Target, Urease-associated protein (possibly one domain of it): MLELRPSCEGCGKSLPPNASDAMICTYECTFCEVCAFTRLRNVCPNCGGNFQHRPIRTRAQLEKHPAGATSHPVSIDEASHARFFERYRDTPPGER
Starting binder, a 64-residue minibinder: MSRYDWIDDEFIRAYPELRREILRQRGYSEDTSNEEARRVMIEFAEETPSAMEAIRESWEAKRG

Computed backbone of the complex, before any changes:
């Protein structure tokens, strides 16, 4: 089940379940739009994949399946990001 | 039609935090005019086309 992480892993901005600016990669690393677009430039530092907007879970479904409470470190591995960015910066996401 | 015509006043108003962060990364103050901010954001787009393509797609989805 998709983990709704509570905050941006790049800057710590709160990303509640209904946030319209939460971005995720295929491994659910979670960033706000600003971090995903300007710092990571659409390359995940952990896997090299692209980001998509996180789907919003309805209020009724949140009662059954609440958001994750686990804190994730605010940390970007800059060396890993640089390696993935150099490898994929000119490659469309579907061809990575 | 210019490749960056979509980076207009409406876009800048919709993405104030993005504008601020790009300006900050480039050494511009928060007092920077929208006209100058637009030029700086186009320079960012030219350097990071994959990121700007993703931003354009996000903006177009919001507009419908």
């Amino acid at each position: 089940m998709l983990e709704l992480r509570p905050s941006c892993e790049g800057c710590g901005k709160s990303l509640p379940p209904n946030a319209s600016d939460a971005m995720i990669c295929t491994y659910e690393c979670t960033f706000c739009e600003v971090c995903a677009f300007t710092r990571l430039r659409n390359v995940c530092p952990n896997c090299g994949g692209n980001f998509q907007h996180r789907p919003i879970r309805t209020r009724a479904q949140l009662e059954k399946h609440p958001a994750g409470a686990t804190s994730h470190p605010v940390s970007i591995d800059e060396a890993s990001h640089a390696r993935f960015f150099e490898r994929y910066r000119d490659t469309p996401p579907g061809e990575r | 039609m210019s490749r960056y015509d979509w980076i207009d006043d409406e876009f800048i108003r919709a993405y104030p935090e993005l504008r601020r962060e790009i300006l900050r990364q480039r050494g511009y103050s928060e007092d920077t005019s929208n006209e100058e901010a637009r030029r700086v954001m186009i320079e960012f787009a030219e350097e990071t086309p994959s990121a700007m393509e993703a931003i354009r797609e996000s903006w177009e989805a919001k507009r419908g």

The site centers on a target helix running through Glu33, Val34, Phe37 and Thr38, followed by a loop with Arg41 and Asn42. In the starting model, the binder covers it with two helices and the start of a third. From helix 2, Leu18 packs against the target's Phe37 and Thr38, while Glu21 and Ile22 also lie on Thr38 and Glu17 forms a salt bridge with the target's Lys13. Phe44, on helix 3, reaches Thr38 too. Around the turn into helix 4, Thr48 and Ala51 rest on Arg41; further along, Ala54, Ile55 and Ser58 line Phe37.

Every structure and every binding effect described here is computed, not measured. Each mutant is compared with the parent, the best design so far, and replaces it only if predicted to bind better.

## Mutant 1: Q25H

Gln25 sits on the binder's helix 2, where it makes only slight contact with the target's Thr38 and Arg39. The swap trades its slim amide for an imidazole ring.

Affinity annotation (Q25H): a predicted decline from the parent, which stays as it was. The model no longer settles on a reliable placement for the binder, so His25 has no contacts to report. The ring may simply suit this edge of the site less well than the amide.

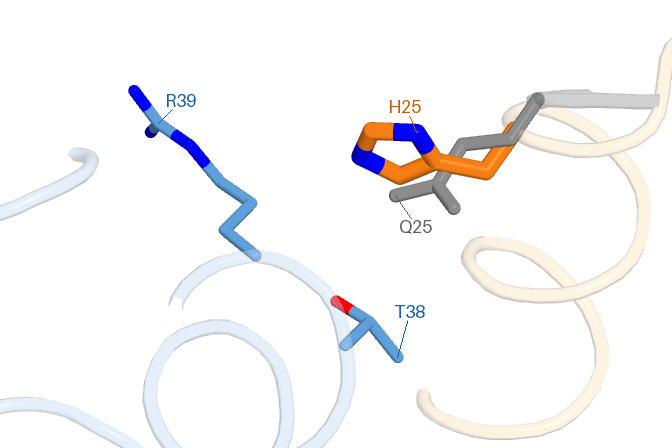
Close-up of Q25H beside target residues Thr38 and Arg39, with the old side chain in gray, the new one in orange and the target in blue. Each close-up shows one of several predicted models, with close polar atoms joined by dashes; the text counts only contacts that most of the models share.

## Mutant 2: I55A

Ile55, on helix 4, packs against the target's Phe37. The swap cuts it back to a single methyl group.

I55A likely leaves complex formation unaffected, according to the prediction, and the parent is kept. Ala55 still touches Phe37, although Leu18 of the binder loses its contact with Thr38. Neighboring side chains probably cover enough of Phe37 to make up for the lost bulk.

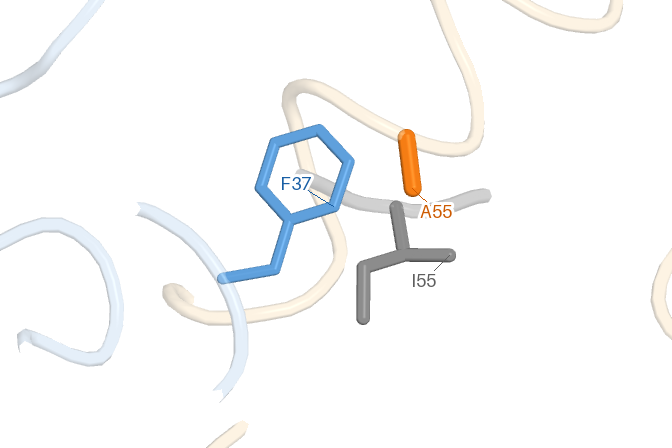
Close-up of I55A against target residue Phe37.

## Mutant 3: Y15I, E21Y, K62S

Three swaps arrive together. Tyr15, in the loop before helix 2, and Lys62, near the end of helix 4, each graze the target's Glu33. Glu21, on helix 2, packs on Val34 and Thr38.

With all three changes made to the binder, the predicted outcome for binding is a decline, so none is carried forward. The binder's position becomes uncertain, and the new contacts can't be read. Losing the lysine's positive charge near Glu33 may contribute, but the swaps can't be separated here.

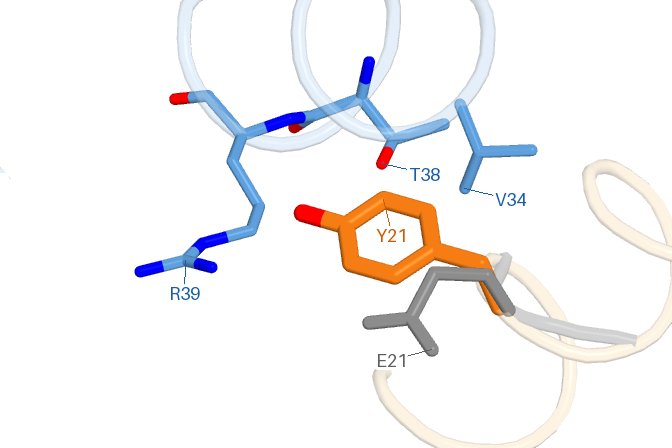
Close-up of E21Y, laid onto the parent's pose, near target residues Val34, Thr38 and Arg39.

## Mutant 4: E17N, E47R, A54D

Glu17 holds the salt bridge to the target's Lys13. Glu47, at the end of helix 3, hydrogen-bonds to Arg89 through its backbone, and Ala54 on helix 4 packs on Phe37 and Asn42. The swaps remove one acid, reverse the charge of another and place a new acid at 54.

Affinity annotation (E17N, E47R, A54D): a decline from the parent is predicted, and the parent stands. The model gives no trustworthy arrangement of the new side chains. A charged aspartate facing the greasy Phe37 is a plausible problem, as is the lost partner for Lys13; the combination doesn't say which matters more.

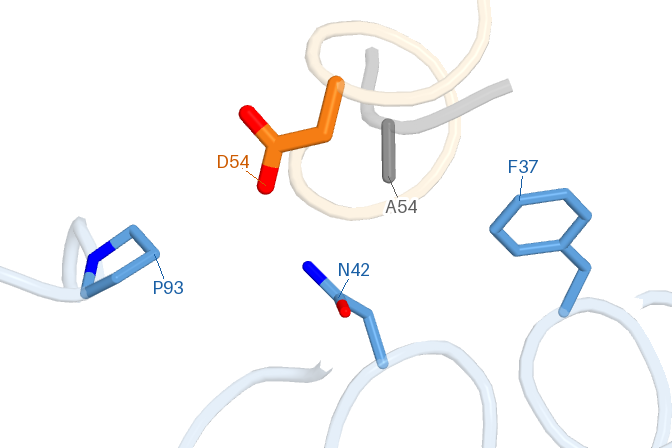
Close-up of A54D, laid onto the parent's pose, near target residues Phe37, Asn42 and Pro93.

## Mutant 5: E21N, I22T, F44L

All three residues touch Thr38 on the target: Glu21 and Ile22 from helix 2, Phe44 from helix 3. Glu21 also reaches Val34. Each swap brings in a smaller side chain.

Together they likely disfavor complex formation, by the model's estimate, and the parent is retained. The predicted complex loses its definition, leaving no contacts to compare. Less side-chain bulk around Thr38 is a reasonable explanation, though no single swap can be blamed.

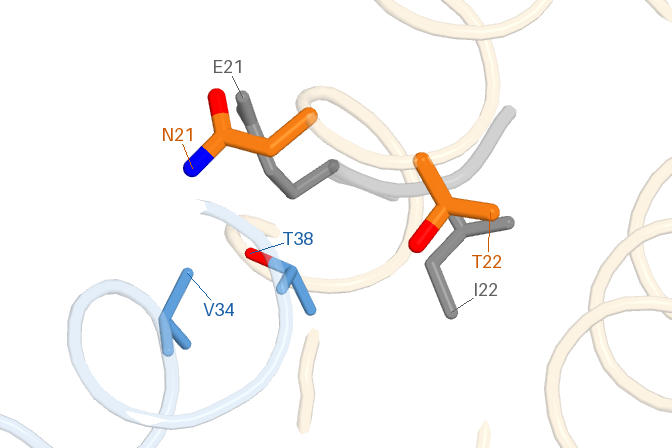
Close-up of E21N and I22T near target residues Val34 and Thr38.

## Mutant 6: K62F

Lys62 returns alone. It lies near the end of helix 4, just within reach of the target's Glu33, and the swap replaces its long, positively charged chain with an aromatic ring.

The change is made to the binder, and the expected outcome for binding is a decline; Lys62 stays. Phe62 can't be assigned any dependable contact. The likely cost is the positive charge near an acidic residue, which K62S also removed.

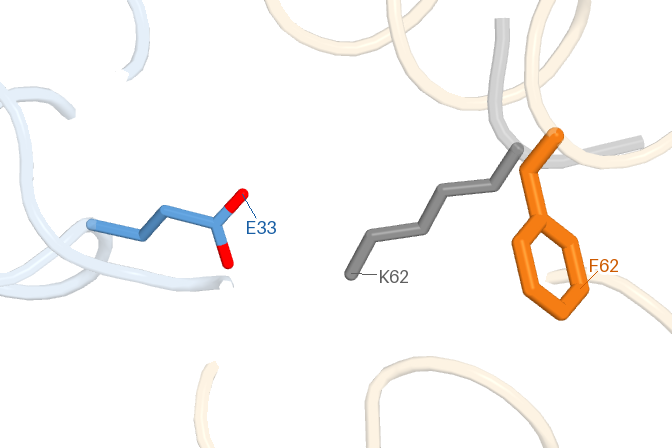
Close-up of K62F near target residue Glu33.

## Mutant 7: F44T

Phe44, on helix 3, packs on the target's Thr38. This swap tests the position by itself, putting a small, partly polar side chain where the aromatic ring was.

Affinity annotation (F44T): a decline from the parent, as predicted, so Phe44 remains. The binder is no longer placed with confidence. Because nothing else changes, the result points to the ring itself: threonine probably offers too little hydrophobic surface.

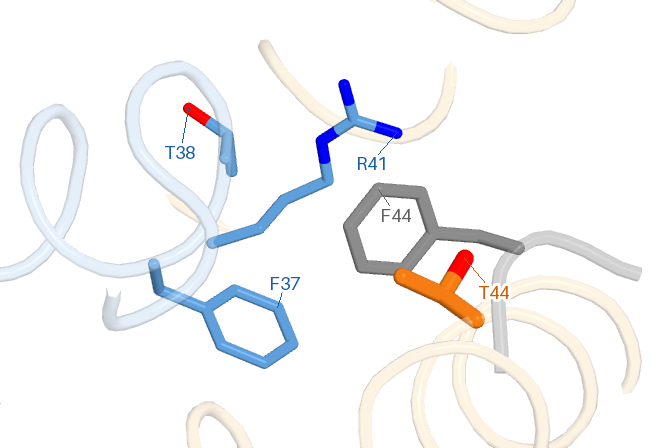
Close-up of F44T near target residues Phe37, Thr38 and Arg41.

## Mutant 8: Q25Y

Gln25 is tried again, still making its light contact with Thr38 and Arg39 of the target. Tyrosine is larger than histidine and carries a hydroxyl group.

Q25Y likely disfavors complex formation in the prediction, and the parent keeps its glutamine. Again the model commits to no clear pose. Two different rings now fare worse than the amide here, which suggests that a slim polar side chain fits better.

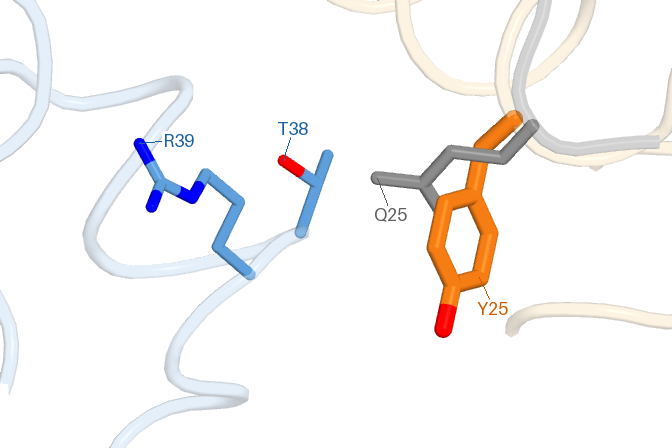
Close-up of Q25Y near target residues Thr38 and Arg39.

## Mutant 9: E17R, I22F, F44Y

Glu17 pairs with Lys13 of the target, while Ile22 and Phe44 both pack on Thr38. The swaps turn the acid into a base, enlarge the isoleucine to a ring and add a hydroxyl to the phenylalanine.

The predicted outcome of this triple change is a decline in binding, and none of it is kept. No new contact is modelled reliably. Arginine at 17 would face a lysine of like charge, which is probably unhelpful, but the other two swaps may share the blame.

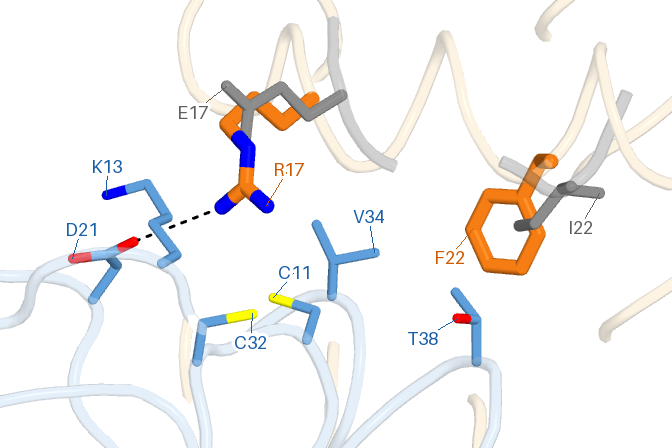
Close-up of E17R and I22F near target residues Cys11, Lys13, Asp21, Cys32, Val34 and Thr38.

## Mutant 10: Y15M

Tyr15, in the loop leading into helix 2, lies at the margin of the interface, near the target's Glu33. The swap exchanges its ring for a flexible, unbranched side chain.

Affinity annotation (Y15M): no departure from the parent is predicted, and Tyr15 is kept. Met15 makes no lasting contact with the target. The tyrosine had little contact to lose, which probably explains the indifference.

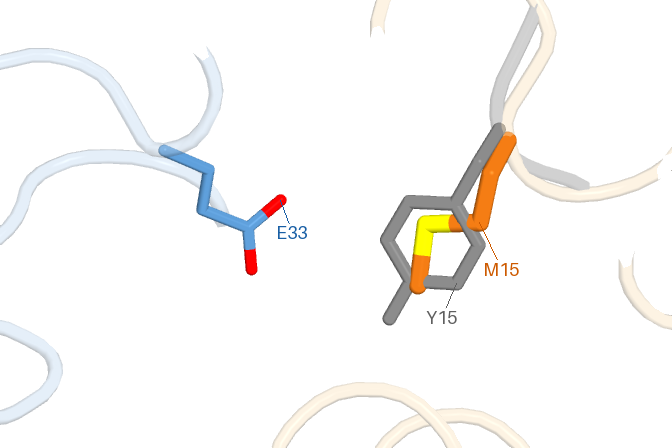
Close-up of Y15M near target residue Glu33.

## Mutant 11: D8T

Asp8 belongs to a loop near the binder's start and has no stable contact with the target. The swap removes its negative charge.

D8T likely leaves complex formation unaffected, the model suggests, and the parent carries on unchanged. Thr8 is equally remote from the target, so a neutral result is unsurprising.

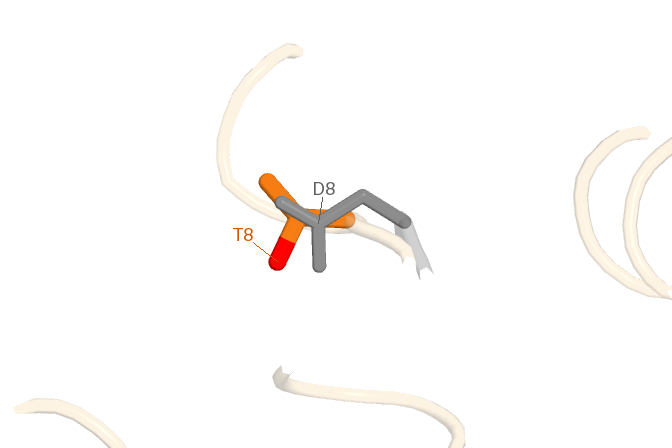
Close-up of D8T, with no target residue close enough to be drawn.

## Mutant 12: T48N

Thr48 lies in the loop between helices 3 and 4 and packs on the target's Arg41. The swap puts a carboxamide in place of its hydroxyl and methyl.

With this change made to the binder, the predicted outcome for binding is an improvement, and Asn48 is carried into the new parent. It still packs on Arg41. Elsewhere, the side chain of Gln25 now hydrogen-bonds to the backbone of Thr38. A more polar side chain beside a charged arginine is a plausible source of the gain.

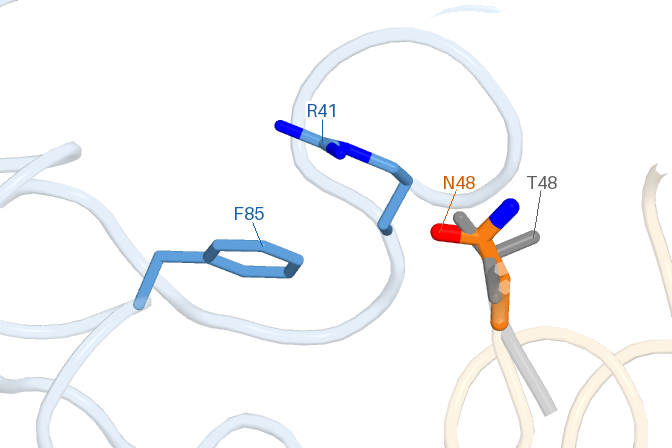
Close-up of T48N near target residues Arg41 and Phe85.

## Mutant 13: N48A

The newly installed Asn48, which packs on the target's Arg41, is now cut back to alanine.

Affinity annotation (N48A): a predicted decline from the parent, so asparagine stays. Ala48 still touches Arg41, but Ala54 of the binder loses its contact with Asn42. Since touching Arg41 isn't enough, the polar amide is probably what counts.

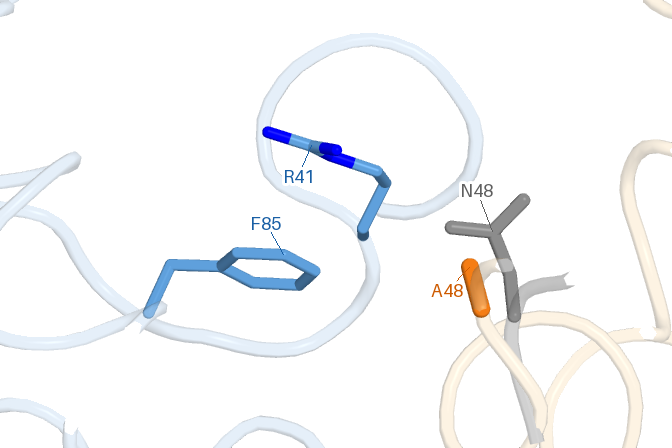
Close-up of N48A near target residues Arg41 and Phe85.

## Mutant 14: A45G

Ala45 is on helix 3, next to Phe44, but has no stable contact with the target itself. The swap removes its methyl group.

A45G likely favors complex formation, by prediction, and Gly45 joins the parent. It too makes no steady contact with the target, and the listed interactions don't explain the gain. Glycine usually makes a helix less stable, so the benefit is not an obvious one.

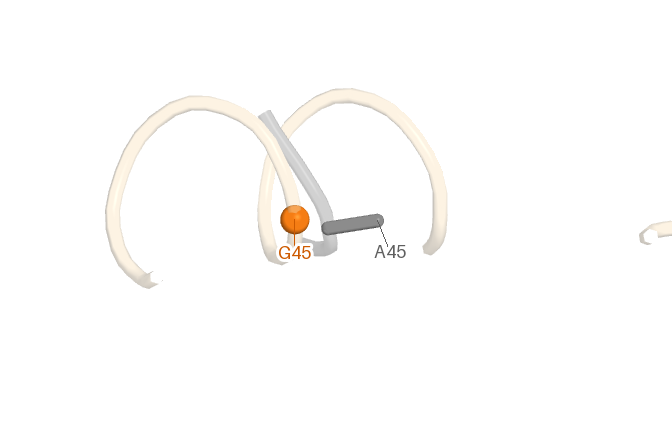
Close-up of A45G, with no target residue close enough to be drawn.

## Mutant 15: A51G

Ala51, near the start of helix 4, packs on the target's Arg41. The swap takes away its only side-chain carbon.

The change is made to the binder, and the outcome predicted for binding is a large decline; Ala51 remains. The model loses its grip on how the two proteins fit together. Glycine gives up the methyl contact and also loosens a helix, either of which could hurt.

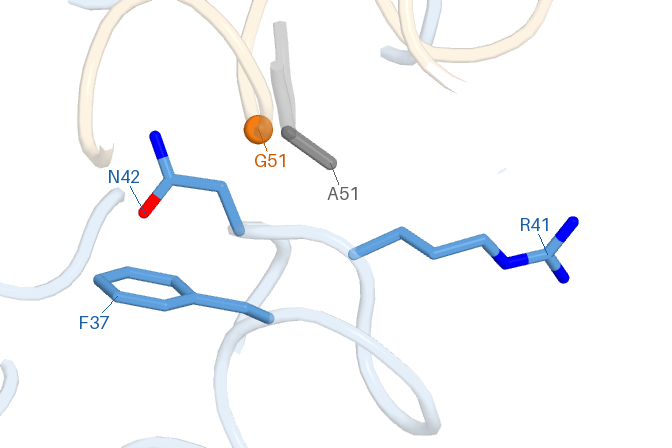
Close-up of A51G near target residues Phe37, Arg41 and Asn42.

## Mutant 16: N48L

Asn48 is exchanged once more. It packs on the target's Arg41, and leucine offers a similar size without the polarity.

Affinity annotation (N48L): a steep decline from the parent is predicted, and asparagine is retained. Leu48 has no trustworthy position in the model. A greasy side chain beside the charged Arg41 is probably a poor match, in keeping with the weaker showing of alanine.

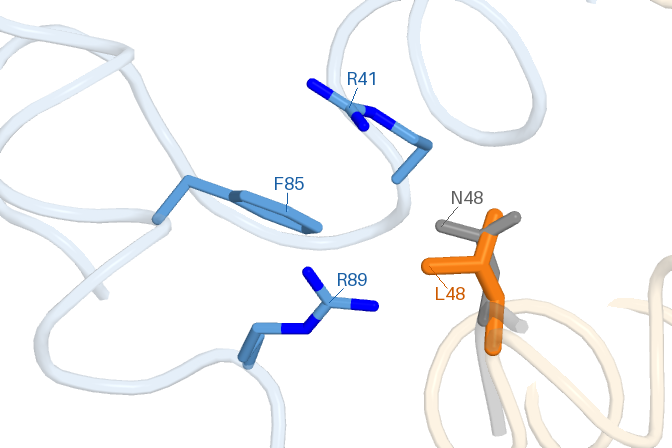
Close-up of N48L near target residues Arg41, Phe85 and Arg89.

## Mutant 17: A54L

Ala54, in the middle of helix 4, packs on the target's Phe37. The swap extends it into a larger hydrophobic side chain.

A54L likely favors complex formation, the prediction says, and Leu54 enters the parent. It packs on Met23, Phe37, Asn42 and Phe51 of the target. In exchange, Leu18 and Gln25 lose their packing on Thr38, and Ser58 its hydrogen bond to Glu33. The broader hydrophobic contact probably outweighs those losses.

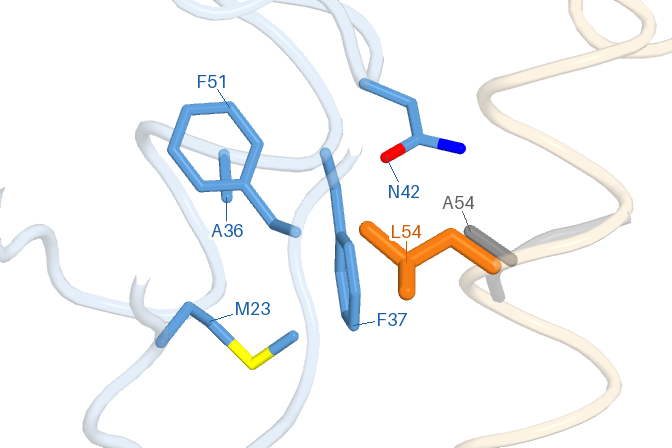
Close-up of A54L near target residues Met23, Ala36, Phe37, Asn42 and Phe51.

## Mutant 18: L18F, L54W, I55V

Leu18 on helix 2 and Ile55 on helix 4 both pack on the target's Phe37, while Leu54 covers Met23, Phe37, Asn42 and Phe51. Two swaps introduce aromatic rings; the third trims isoleucine to valine.

Together, the three changes give a predicted improvement in binding, and all are carried forward. Phe18 touches Thr38 as well as Phe37, Trp54 adds Ala36 to its predecessor's contacts, and Val55 stays on Phe37. Phe44 gains packing on Thr38, while Ser50 loses hydrogen bonds to Asn42 and Arg96. The added aromatic surface is the likeliest reason, but the swaps aren't tested separately.

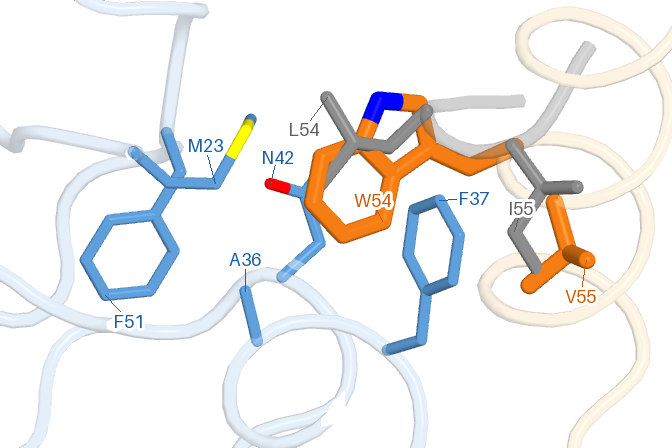
Close-up of L54W and I55V near target residues Met23, Ala36, Phe37, Asn42 and Phe51.

## Mutant 19: A51E

Ala51, still packed on the target's Arg41, is replaced by a much longer, negatively charged side chain.

Affinity annotation (A51E): a large decline from the parent is predicted, and alanine stays. No dependable pose emerges. Opposite charges might have been expected to help here, so the added size is the more likely problem.

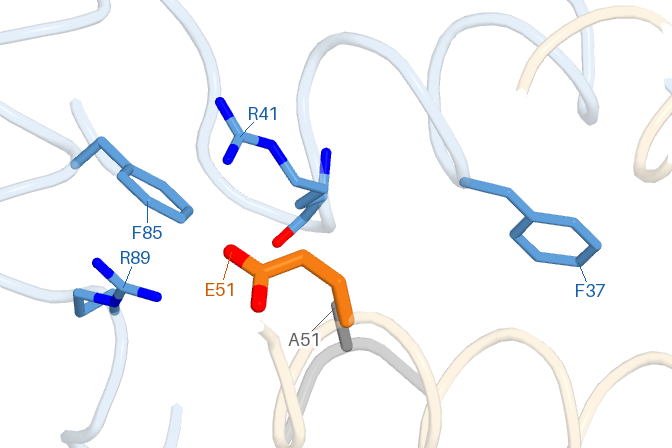
Close-up of A51E, laid onto the parent's pose, near target residues Phe37, Arg41, Phe85 and Arg89.

## The final design

The best design overall is mutant 18, which combines L18F, A45G, T48N, A54W and I55V relative to the start. It is predicted to bind far better than the starting binder, with a confidently modelled interface.

Final binder: MSRYDWIDDEFIRAYPEFRREILRQRGYSEDTSNEEARRVMIEFGEENPSAMEWVRESWEAKRG

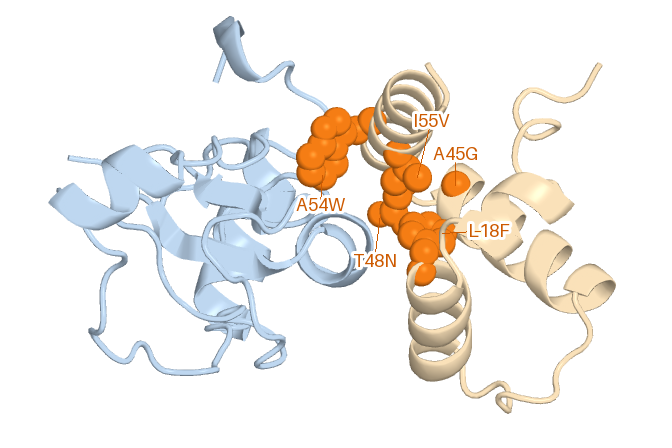
The whole final complex, with the target in pale blue, the binder in pale orange and the side chains that differ from the start shown as orange spheres.

## What this target wants from a binder

The predictions favor a broad hydrophobic patch over the target's Phe37, with position 54 at its center. Leucine there is predicted to beat alanine, and tryptophan belongs to the best design, reaching Met23, Ala36, Asn42 and Phe51 as well. Aspartate at 54 appears only in a losing combination, but a charge against this surface looks unwise. Phenylalanine at 18 fits the same pattern, though its own share of the gain is unknown. Position 55 is more forgiving: alanine is neutral, and valine sits in the best design.

Around Thr38, the predictions favor keeping Phe44, since threonine alone is worse there, and a slim polar glutamine at 25, whose side chain hydrogen-bonds to the Thr38 backbone in the final model. Glu21 and Ile22 are best left alone, but their replacements were tried only in groups.

Arg41 calls for asparagine at 48, which is predicted to outdo threonine, alanine and leucine, and for a small alanine at 51, where both glycine and glutamate are strongly disfavored. Lysine at 62 suits the neighborhood of Glu33. An acid at 17 makes sense opposite Lys13, but that evidence comes only from combinations, and the salt bridge is not among the final design's listed contacts. Positions 8 and 15 tolerate the single swaps tried, while glycine at 45 helps for reasons the contacts don't reveal.